# A nanobody against ribosomal protein eL14

The surface this nanobody covers on large ribosomal subunit protein eL14 is built mainly from strands, with loops and short stretches of helix at its margins. It mixes hydrophobic side chains with charges of both signs. All structures and binding effects described here come from computation, and none has been measured.

Target sequence: MSAMEVGRVCVKLKGREAGRRCVIVDIIDRNYVLVTGPEDLTGVRRRRVNMSHLEPLDEKIDIERNATDEEVKAALTA

Starting nanobody: QVQLQESGGGLVQPGGSLRLSCAASGTLDSGYTHGWYRQAPGKERELVASIGAYDLTTYAESVEGRFTISRDNVKNTLYLQMNSLKPEDTAMYYCRDWGSNSWGQGTQVTVSS

Predicted complex (target, then binder):
């Protein structure tokens, strides 16, 4: 089972972006994380998301907390 | 509502290969994530491989280097190429479309020792 942590690749389960990939870039509290696709790569906007609306995948990318969308895109496409 | 049907499972010797197919009744949108899960008797279902936008893929550590996920958006079919099969790969294999939150009925893979 994959942990909810900075760099974790996830799939959104709810909303109009359901089924699209995103990456956790910050842990806000026990219920919420900040994610980005980024939008121009996966269609997921940078925003706060409830952890229960995410499914973590086995992949984690190496980024620092609050990485920019460009840093996340570079790490996903390297 | 997308309907999914797996095929290609069977009995194979250790070291052998199988290719699983997952046919979709509608369009598999390439911007969405699709994947393969497996479940052995008495175990929890686990994600084996996934493919998402721009064909970005993920693999469980236990299958990396041996399995390859792909999809054909013209045929609306998801594939799992399984090489170097081991007895521990024995399981029911399911495909999933996260976009419609749809699952197939599964195809059995049995790797005999």
């Amino acid at each position: 089972m994959s942990a909810m942590e900075v760099g974790r690749v996830c799939v959104k389960l709810k909303g109009r972006e359901a089924g699209r990939r995103c990456v956790i870039v910050d842990i806000i509290d026990r219920n919420y994380v900040l994610v980005t696709g980024p939008e121009d790569l996966t269609g997921v906007r940078r925003r706060r998301v409830n952890m229960s609306h995410l499914e973590p995948l086995d992949e984690k990318i190496d980024i620092e907390r609050n990485a920019t969308d460009e840093e996340v895109k570079a790490a996903l496409t390297a | 509502q997308v309907q999914l049907q797996e095929s290609g499972g069977g009995l194979v010797q250790p070291g052998g290969s199988l290719r699983l197919s997952c046919a979709a009744s509608g369009t598999l949108d390439s911007g969405y994530t699709h994947g393969w899960y497996r479940q052995a008797p008495g175990k929890e279902r686990e994600l084996v491989a996934s493919i998402g936008a721009y064909d970005l893929t993920t693999y469980a550590e236990s299958v990396e280097g041996r399995f390859t996920i792909s999809r054909d958006n013209v045929k609306n079919t998801l594939y799992l190429q399984m090489n170097s099969l081991k007895p521990e790969d024995t399981a029911m294999y399911y495909c999933r479309d996260w976009g419609s939150n749809s699952w197939g009925q599964g195809t059995q893979v049995t790797v005999s020792s």

Residues are numbered sequentially along each chain, without an antibody numbering scheme.

At the start, the binder's CDR1 lies along the target's G19 and R20 through Y32, while T33 meets target V11 and hydrogen-bonds to G19. In CDR2, S50 and L56 hydrogen-bond to target R21, Y54 and L56 rest against target L41, and T58 reaches target E59. Framework residue Y37 and the CDR3 residues R96 and W98 converge on target E55. Each design is made from the running best and compared with it.

## The far end of CDR2

Q: What does L56W, in the binder's CDR2, do to the starting design?

A: Predicted binding is weaker. L56 lies against target L41, and its backbone hydrogen-bonds to target R21. With tryptophan, the complex cannot be modelled reliably, so the new contacts are unknown. The broad, rigid ring may fit this spot less well than leucine does. The starting design remains the running best.

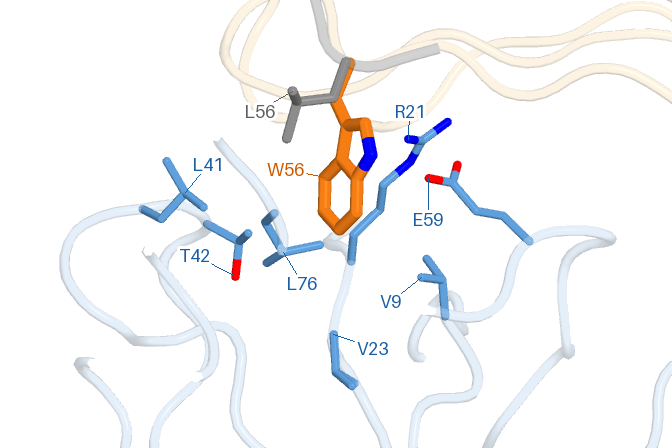
L56W near target R21, L41 and L76, with the old side chain in gray, the new one in orange and target residues in blue. Dashes in these pictures mark polar contacts in a single prediction; only those that persist from model to model count as bonds in the text.

Q: How does T58I, further along CDR2, fare?

A: It is predicted to bind better. Threonine contacts only target E59, whereas isoleucine also reaches V9, R21 and L57, and binder Y32 picks up a contact with target A18. Replacing a hydroxyl with more hydrocarbon plausibly suits the nonpolar V9 and L57 and the aliphatic stem of R21. T58I is carried forward in the new running best.

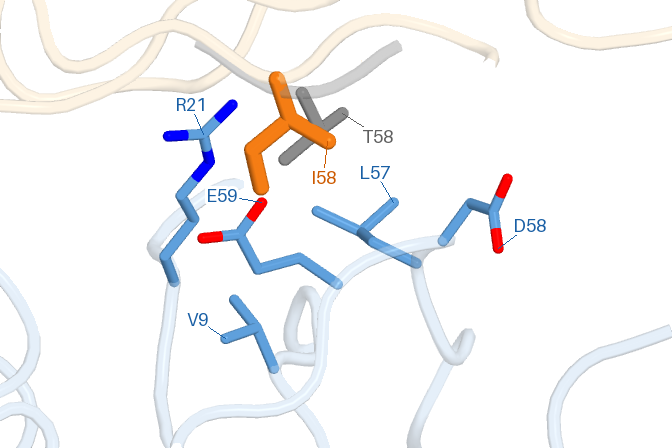
T58I with target V9, R21, L57 and E59.

## CDR1 and the middle of CDR2

Q: What follows from T33Q in CDR1?

A: A large predicted loss. T33 sits against target V11 and hydrogen-bonds to the backbone of G19 through both its backbone and its side chain. The glutamine variant has no dependable modelled position. A longer, neutral side chain may give up threonine's short-range hydrogen bond without gaining anything in exchange. Threonine stays.

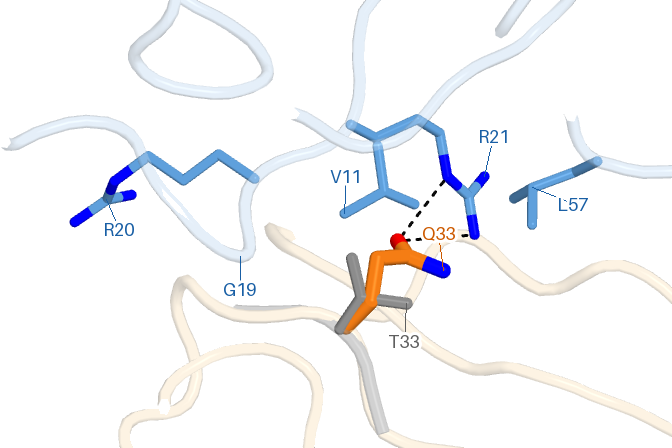
T33Q beside target V11, G19 and R21.

Q: What is the effect of G52S in CDR2?

A: Predicted binding is much weaker. G52 only grazes target R21, and the serine variant cannot be placed with confidence. So light a contact does not explain the result, although glycine may allow a loop shape that serine disfavors. The running best is unchanged.

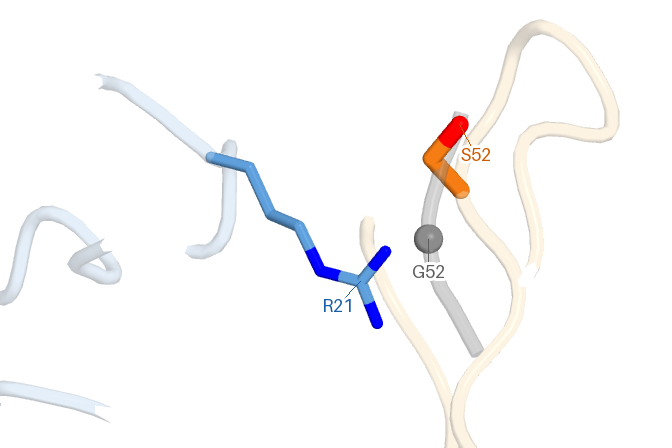
G52S next to target R21.

Q: And A53V, at the next binder position?

A: This design is predicted to bind far worse. The methyl group of A53 nestles against target T42. No trustworthy complex emerges with valine, whose branched side chain may be too wide for this close approach. Alanine is kept.

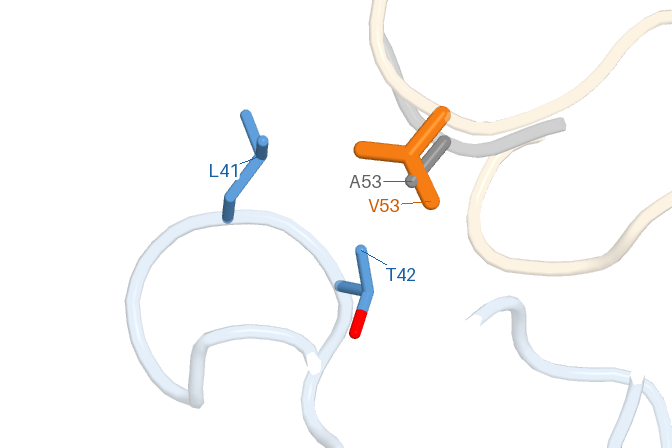
A53V with target L41 and T42.

Q: How does G31D, in CDR1, compare with the running best?

A: It brings a large predicted loss. G31 brushes target R20 and T42. An aspartate might seem a natural partner for the arginine, but no reliable model of the complex supports that pairing. The loop may need glycine's flexibility or small size here, and the substitution is dropped.

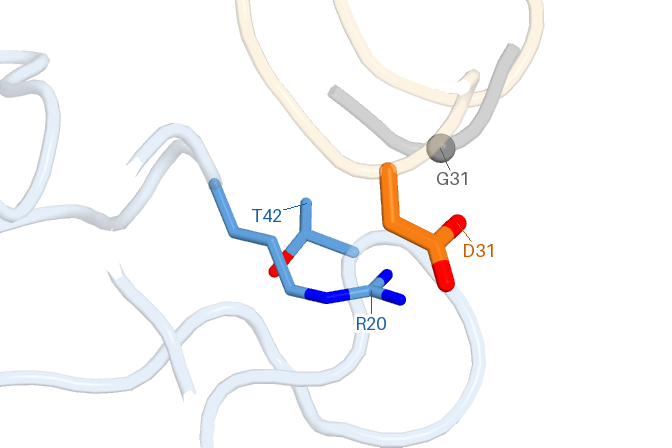
G31D, laid onto the earlier design's pose, near target R20 and T42.

## CDR3 and the flanks of the interface

Q: What happens with W98N in CDR3?

A: Predicted binding falls sharply. W98 does double duty, covering target V11 and E55 while donating a hydrogen bond to E55. The asparagine variant's placement is uncertain. Asparagine can also donate a hydrogen bond, but it probably lacks the reach and nonpolar area of the indole ring. Tryptophan stays.

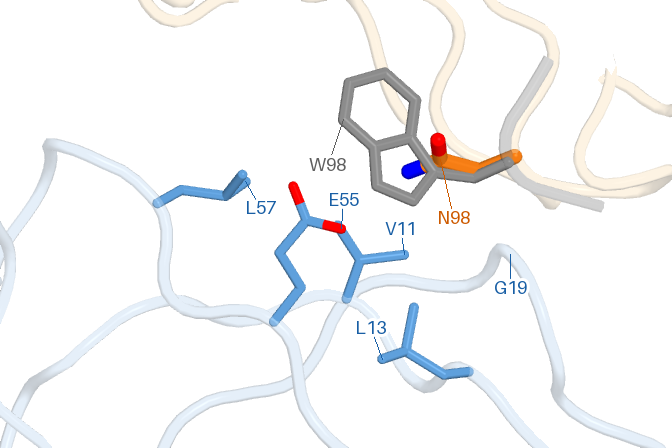
W98N, laid onto the earlier design's pose, with target V11, E55 and L57.

Q: What does G31V+I58Q, spanning CDR1 and CDR2, do?

A: The pair is predicted to bind much worse, and neither substitution is kept. Valine replaces the glycine that skims target R20 and T42, while glutamine puts a polar amide where isoleucine meets V9, R21, L57 and E59. The model settles on no clear arrangement. Either a constrained CDR1 or poorer hydrophobic packing could be responsible, and this design cannot separate them.

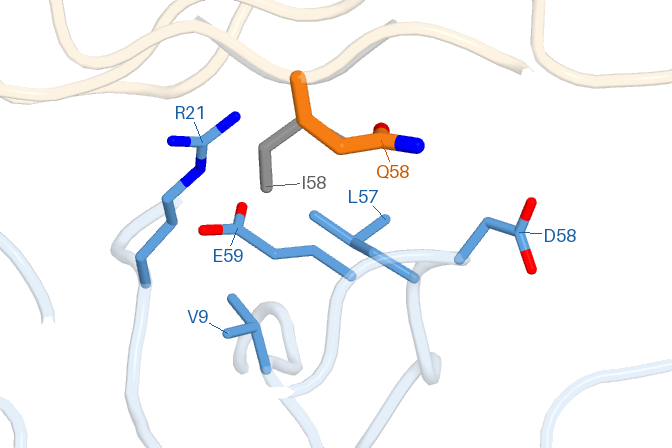
I58Q among target V9, R21, L57 and E59.

Q: How does L56T+R96I, in CDR2 and CDR3, turn out?

A: The result is a large predicted loss. In the running best, the L56 backbone hydrogen-bonds to target R21, and R96 forms a salt bridge with target E55. The variant yields no reliable complex. Isoleucine cannot make that salt bridge, and threonine's branching could disturb the backbone at 56, but the share of each is unknown. Both are discarded.

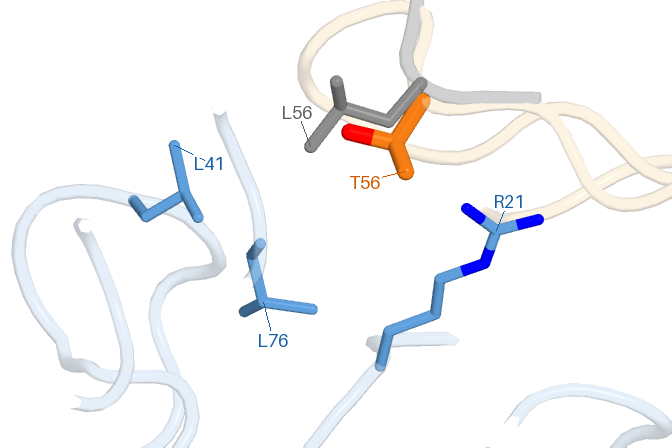
L56T, laid onto the earlier design's pose, near target R21, L41 and L76.

## Around the target's R21 and E55

Q: What comes of S50T+G52D, both in CDR2?

A: Predicted binding is weaker, despite some attractive new contacts. T50 keeps a side-chain hydrogen bond to target R21, though not the backbone one listed for serine. D52 goes beyond glycine's light touch to lie against R21 and form a salt bridge with it. Elsewhere, binder G31 gains a backbone hydrogen bond to target R20, binder L47 meets target L57, and binder Y54 meets target D40.

Against this, binder L56 loses its backbone hydrogen bond to R21, and binder I58 loses contact with target L57. Those losses may outweigh the gains, so a new salt bridge is no guarantee of a predicted gain. The pair is not kept.

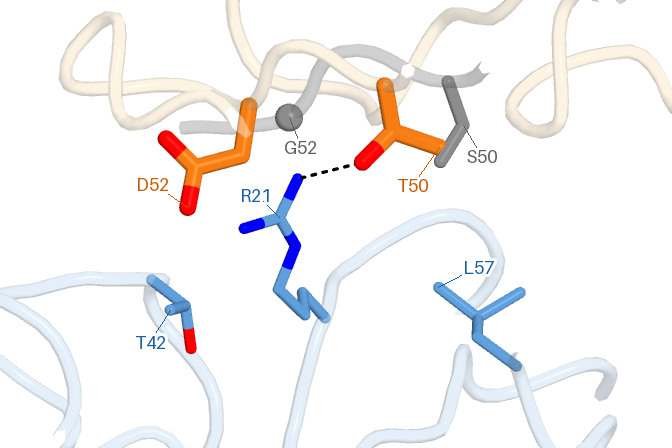
S50T+G52D with target R21, T42 and L57.

Q: What about Y54F+W98F, in CDR2 and CDR3?

A: This design is predicted to bind worse and is set aside. Y54 rests against target L41, and W98 covers target V11 and E55. Both positions stay aromatic, yet the modelled placement becomes unreliable. Phenylalanine at 98 is smaller and cannot hydrogen-bond to E55, which is a plausible cause, though removal of the Y54 hydroxyl may also contribute.

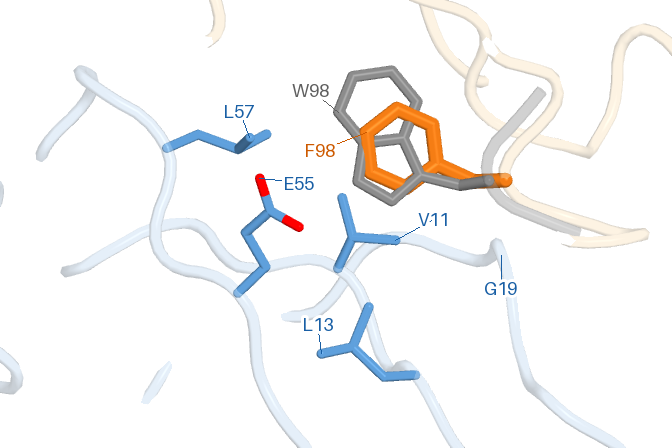
W98F near target V11, E55 and L57.

Q: What does R96K do in CDR3?

A: Predicted binding is far weaker. Lysine retains the positive charge that R96 presents to target E55, but the variant cannot be positioned with any certainty. The salt bridge may depend on arginine's longer reach and flat guanidinium group, which can engage a carboxylate more fully. Arginine stays.

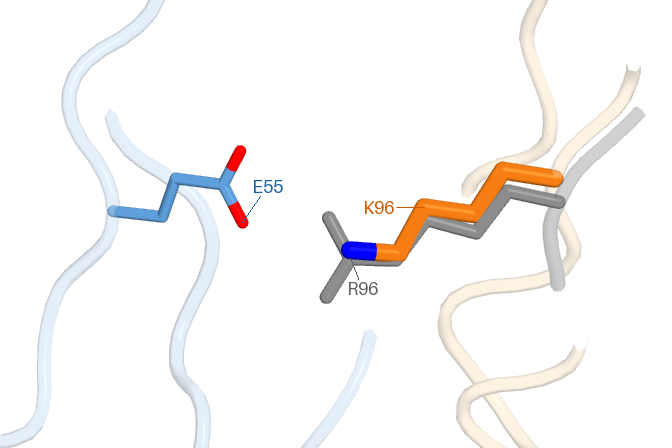
R96K with target E55.

Q: How does S50M, at the start of CDR2, fare?

A: It gives a large predicted loss. S50 hydrogen-bonds to target R21, and with methionine there is no credible model of the complex. Methionine lacks the hydroxyl and is much longer, so it may crowd the space beside the arginine. The running best stands.

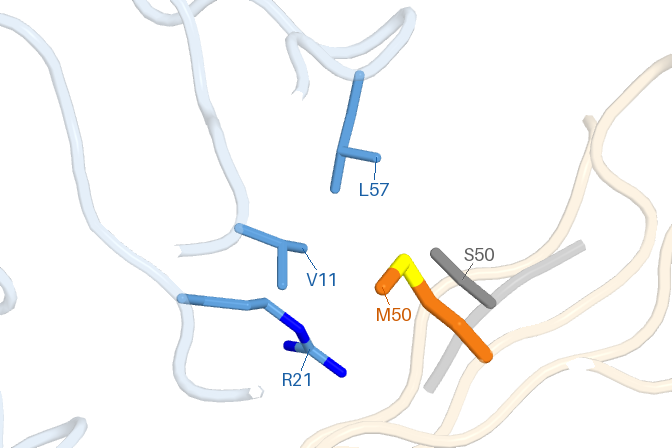
S50M among target V11, R21 and L57.

Q: And S50Q, at the same position?

A: It too is predicted to bind much worse, with no dependable placement. Glutamine could in principle accept a hydrogen bond from target R21, as serine does. Since polar and nonpolar long side chains both fare badly, size seems the likelier problem. Serine is retained.

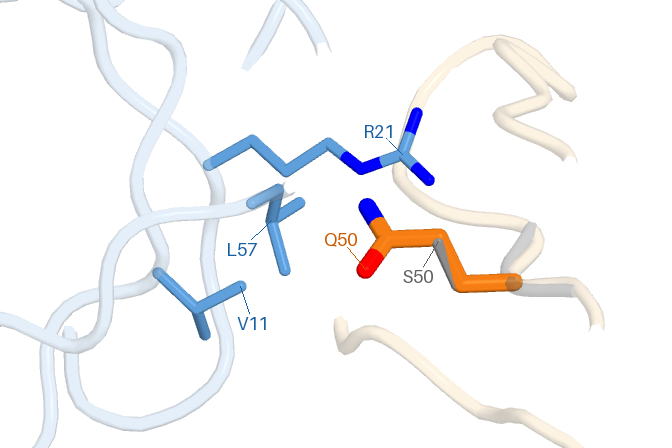
S50Q, laid onto the earlier design's pose, with target V11, R21 and L57.

Q: What is the outcome of W98E in CDR3?

A: Predicted binding is much weaker, and the substitution is dropped. The ring that covers target V11 and hydrogen-bonds to E55 is gone, and the variant's contacts cannot be established. Glutamate would also bring a negative charge close to that of E55. Taken with the asparagine and phenylalanine designs, this suggests that position 98 needs both a large nonpolar face and a hydrogen-bond donor.

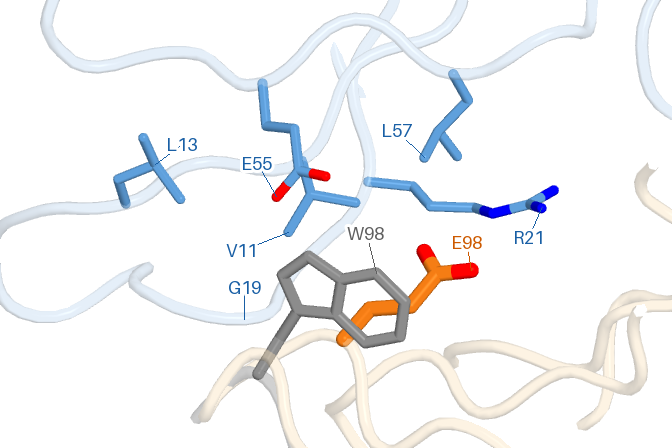
W98E near target V11, R21 and E55.

## Along the target's A18 to R21

Q: What does Y32K do in CDR1?

A: It produces a large predicted gain. Tyrosine lies along target A18, G19 and R20. Lysine keeps all of these contacts and adds a hydrogen bond to the backbone of A18. Its flexible hydrocarbon stem can apparently follow the surface while its amino group reaches a backbone carbonyl, even with the positive R20 nearby. Y32K joins T58I in the new running best.

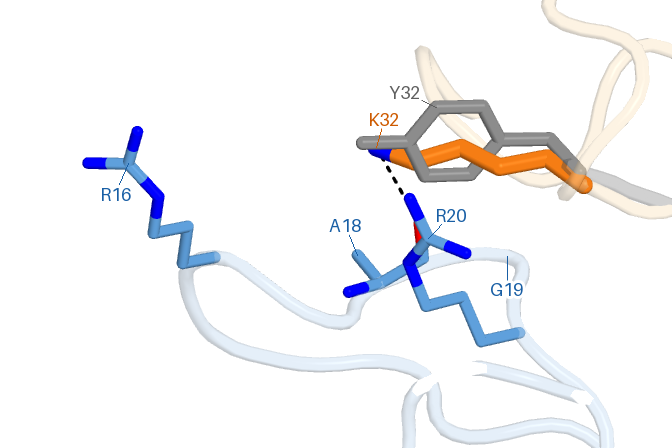
Y32K alongside target R16, A18, G19 and R20.

Q: How does T33E+Y54P, in CDR1 and CDR2, compare?

A: Predicted binding is stronger. E33 keeps the contact with target V11 and the backbone-to-backbone hydrogen bond with G19, and it trades threonine's side-chain hydrogen bond for a salt bridge with target R21. P54 rests against target L41, as tyrosine does. Binder L56 now also leans on R21, while binder S50 loses its hydrogen bonds to that residue.

Glutamate is about the size of the glutamine tried earlier at 33, so its charge may be what matters, and proline may stiffen CDR2. Neither is tested alone, however, so the credit belongs to the pair. Both are carried forward.

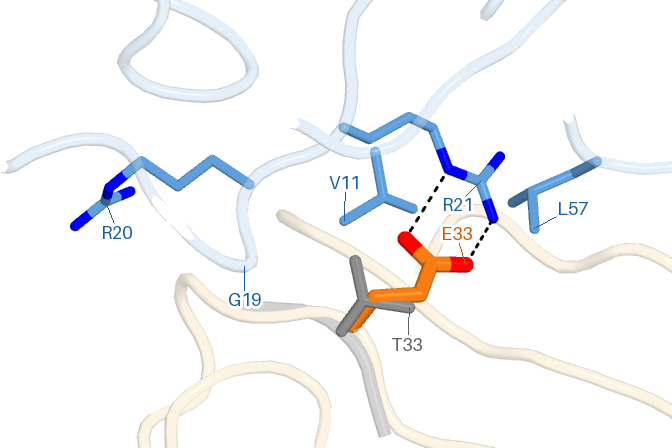
T33E with target V11, G19 and R21.

Q: What results from T57P in CDR2?

A: The design is predicted to bind far worse. Threonine and proline each make only glancing contact with target R21, but the binder shifts on the target, and neighboring L56 loses its side-chain contacts with R21 and L76. Proline restricts the backbone and removes its amide hydrogen, which probably distorts this stretch. Threonine stays.

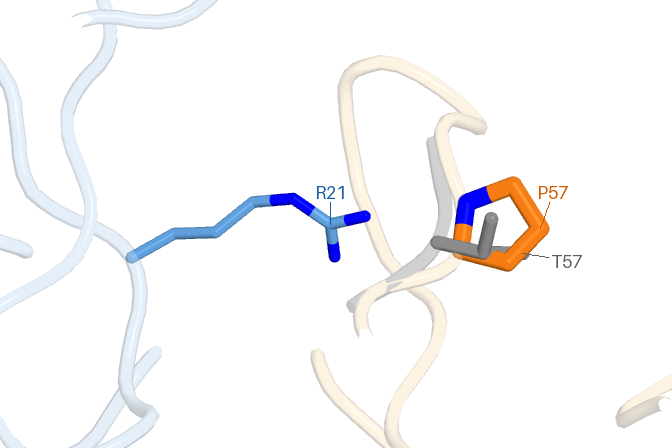
T57P near target R21, with the old binder laid onto the new pose.

## The whole interface

The best design overall carries Y32K+T33E+Y54P+T58I. It is predicted to bind far better than the starting nanobody, and its interface is modelled with confidence.

Final sequence: QVQLQESGGGLVQPGGSLRLSCAASGTLDSGKEHGWYRQAPGKERELVASIGAPDLTIYAESVEGRFTISRDNVKNTLYLQMNSLKPEDTAMYYCRDWGSNSWGQGTQVTVSS

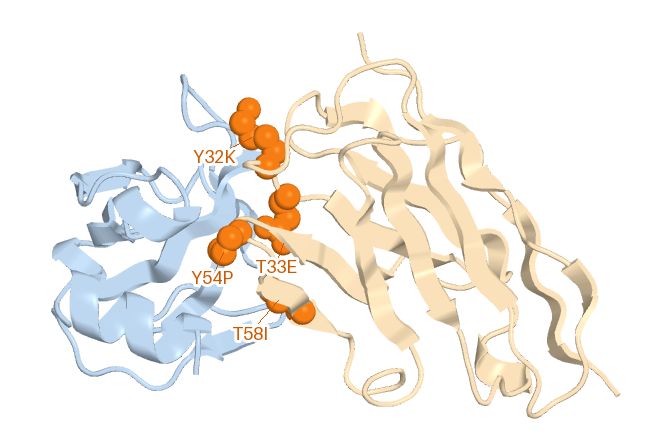
The final complex, with the target in pale blue, the binder in pale orange and the side chains that differ from the start as orange spheres.

## What this target wants from a binder

Along the target's A18 to R21, the predictions favor a binder that engages the exposed backbone, using the main chain of G31 and E33 and a lysine at 32. Target R21 is a hub, met by the glutamate at 33, the backbone and side chain of L56, and I58. Hydrophobic side chains of moderate size suit 56 and 58, with leucine toward target L41 and L76 and isoleucine toward L57. Proline at 54 covers L41, though it is supported only together with E33.

At target E55, the predictions favor arginine at 96 and tryptophan at 98, which also covers V11. Y37 adds a hydrogen bond there but is never varied.

The predictions argue against enlarging the small binder residues G31, S50, G52 and A53, and against tryptophan at 56, glutamine at 33 or proline at 57. They also disfavor weakening the grip on E55, even by a swap as mild as arginine to lysine, and adding a charge pair at the expense of neighboring contacts.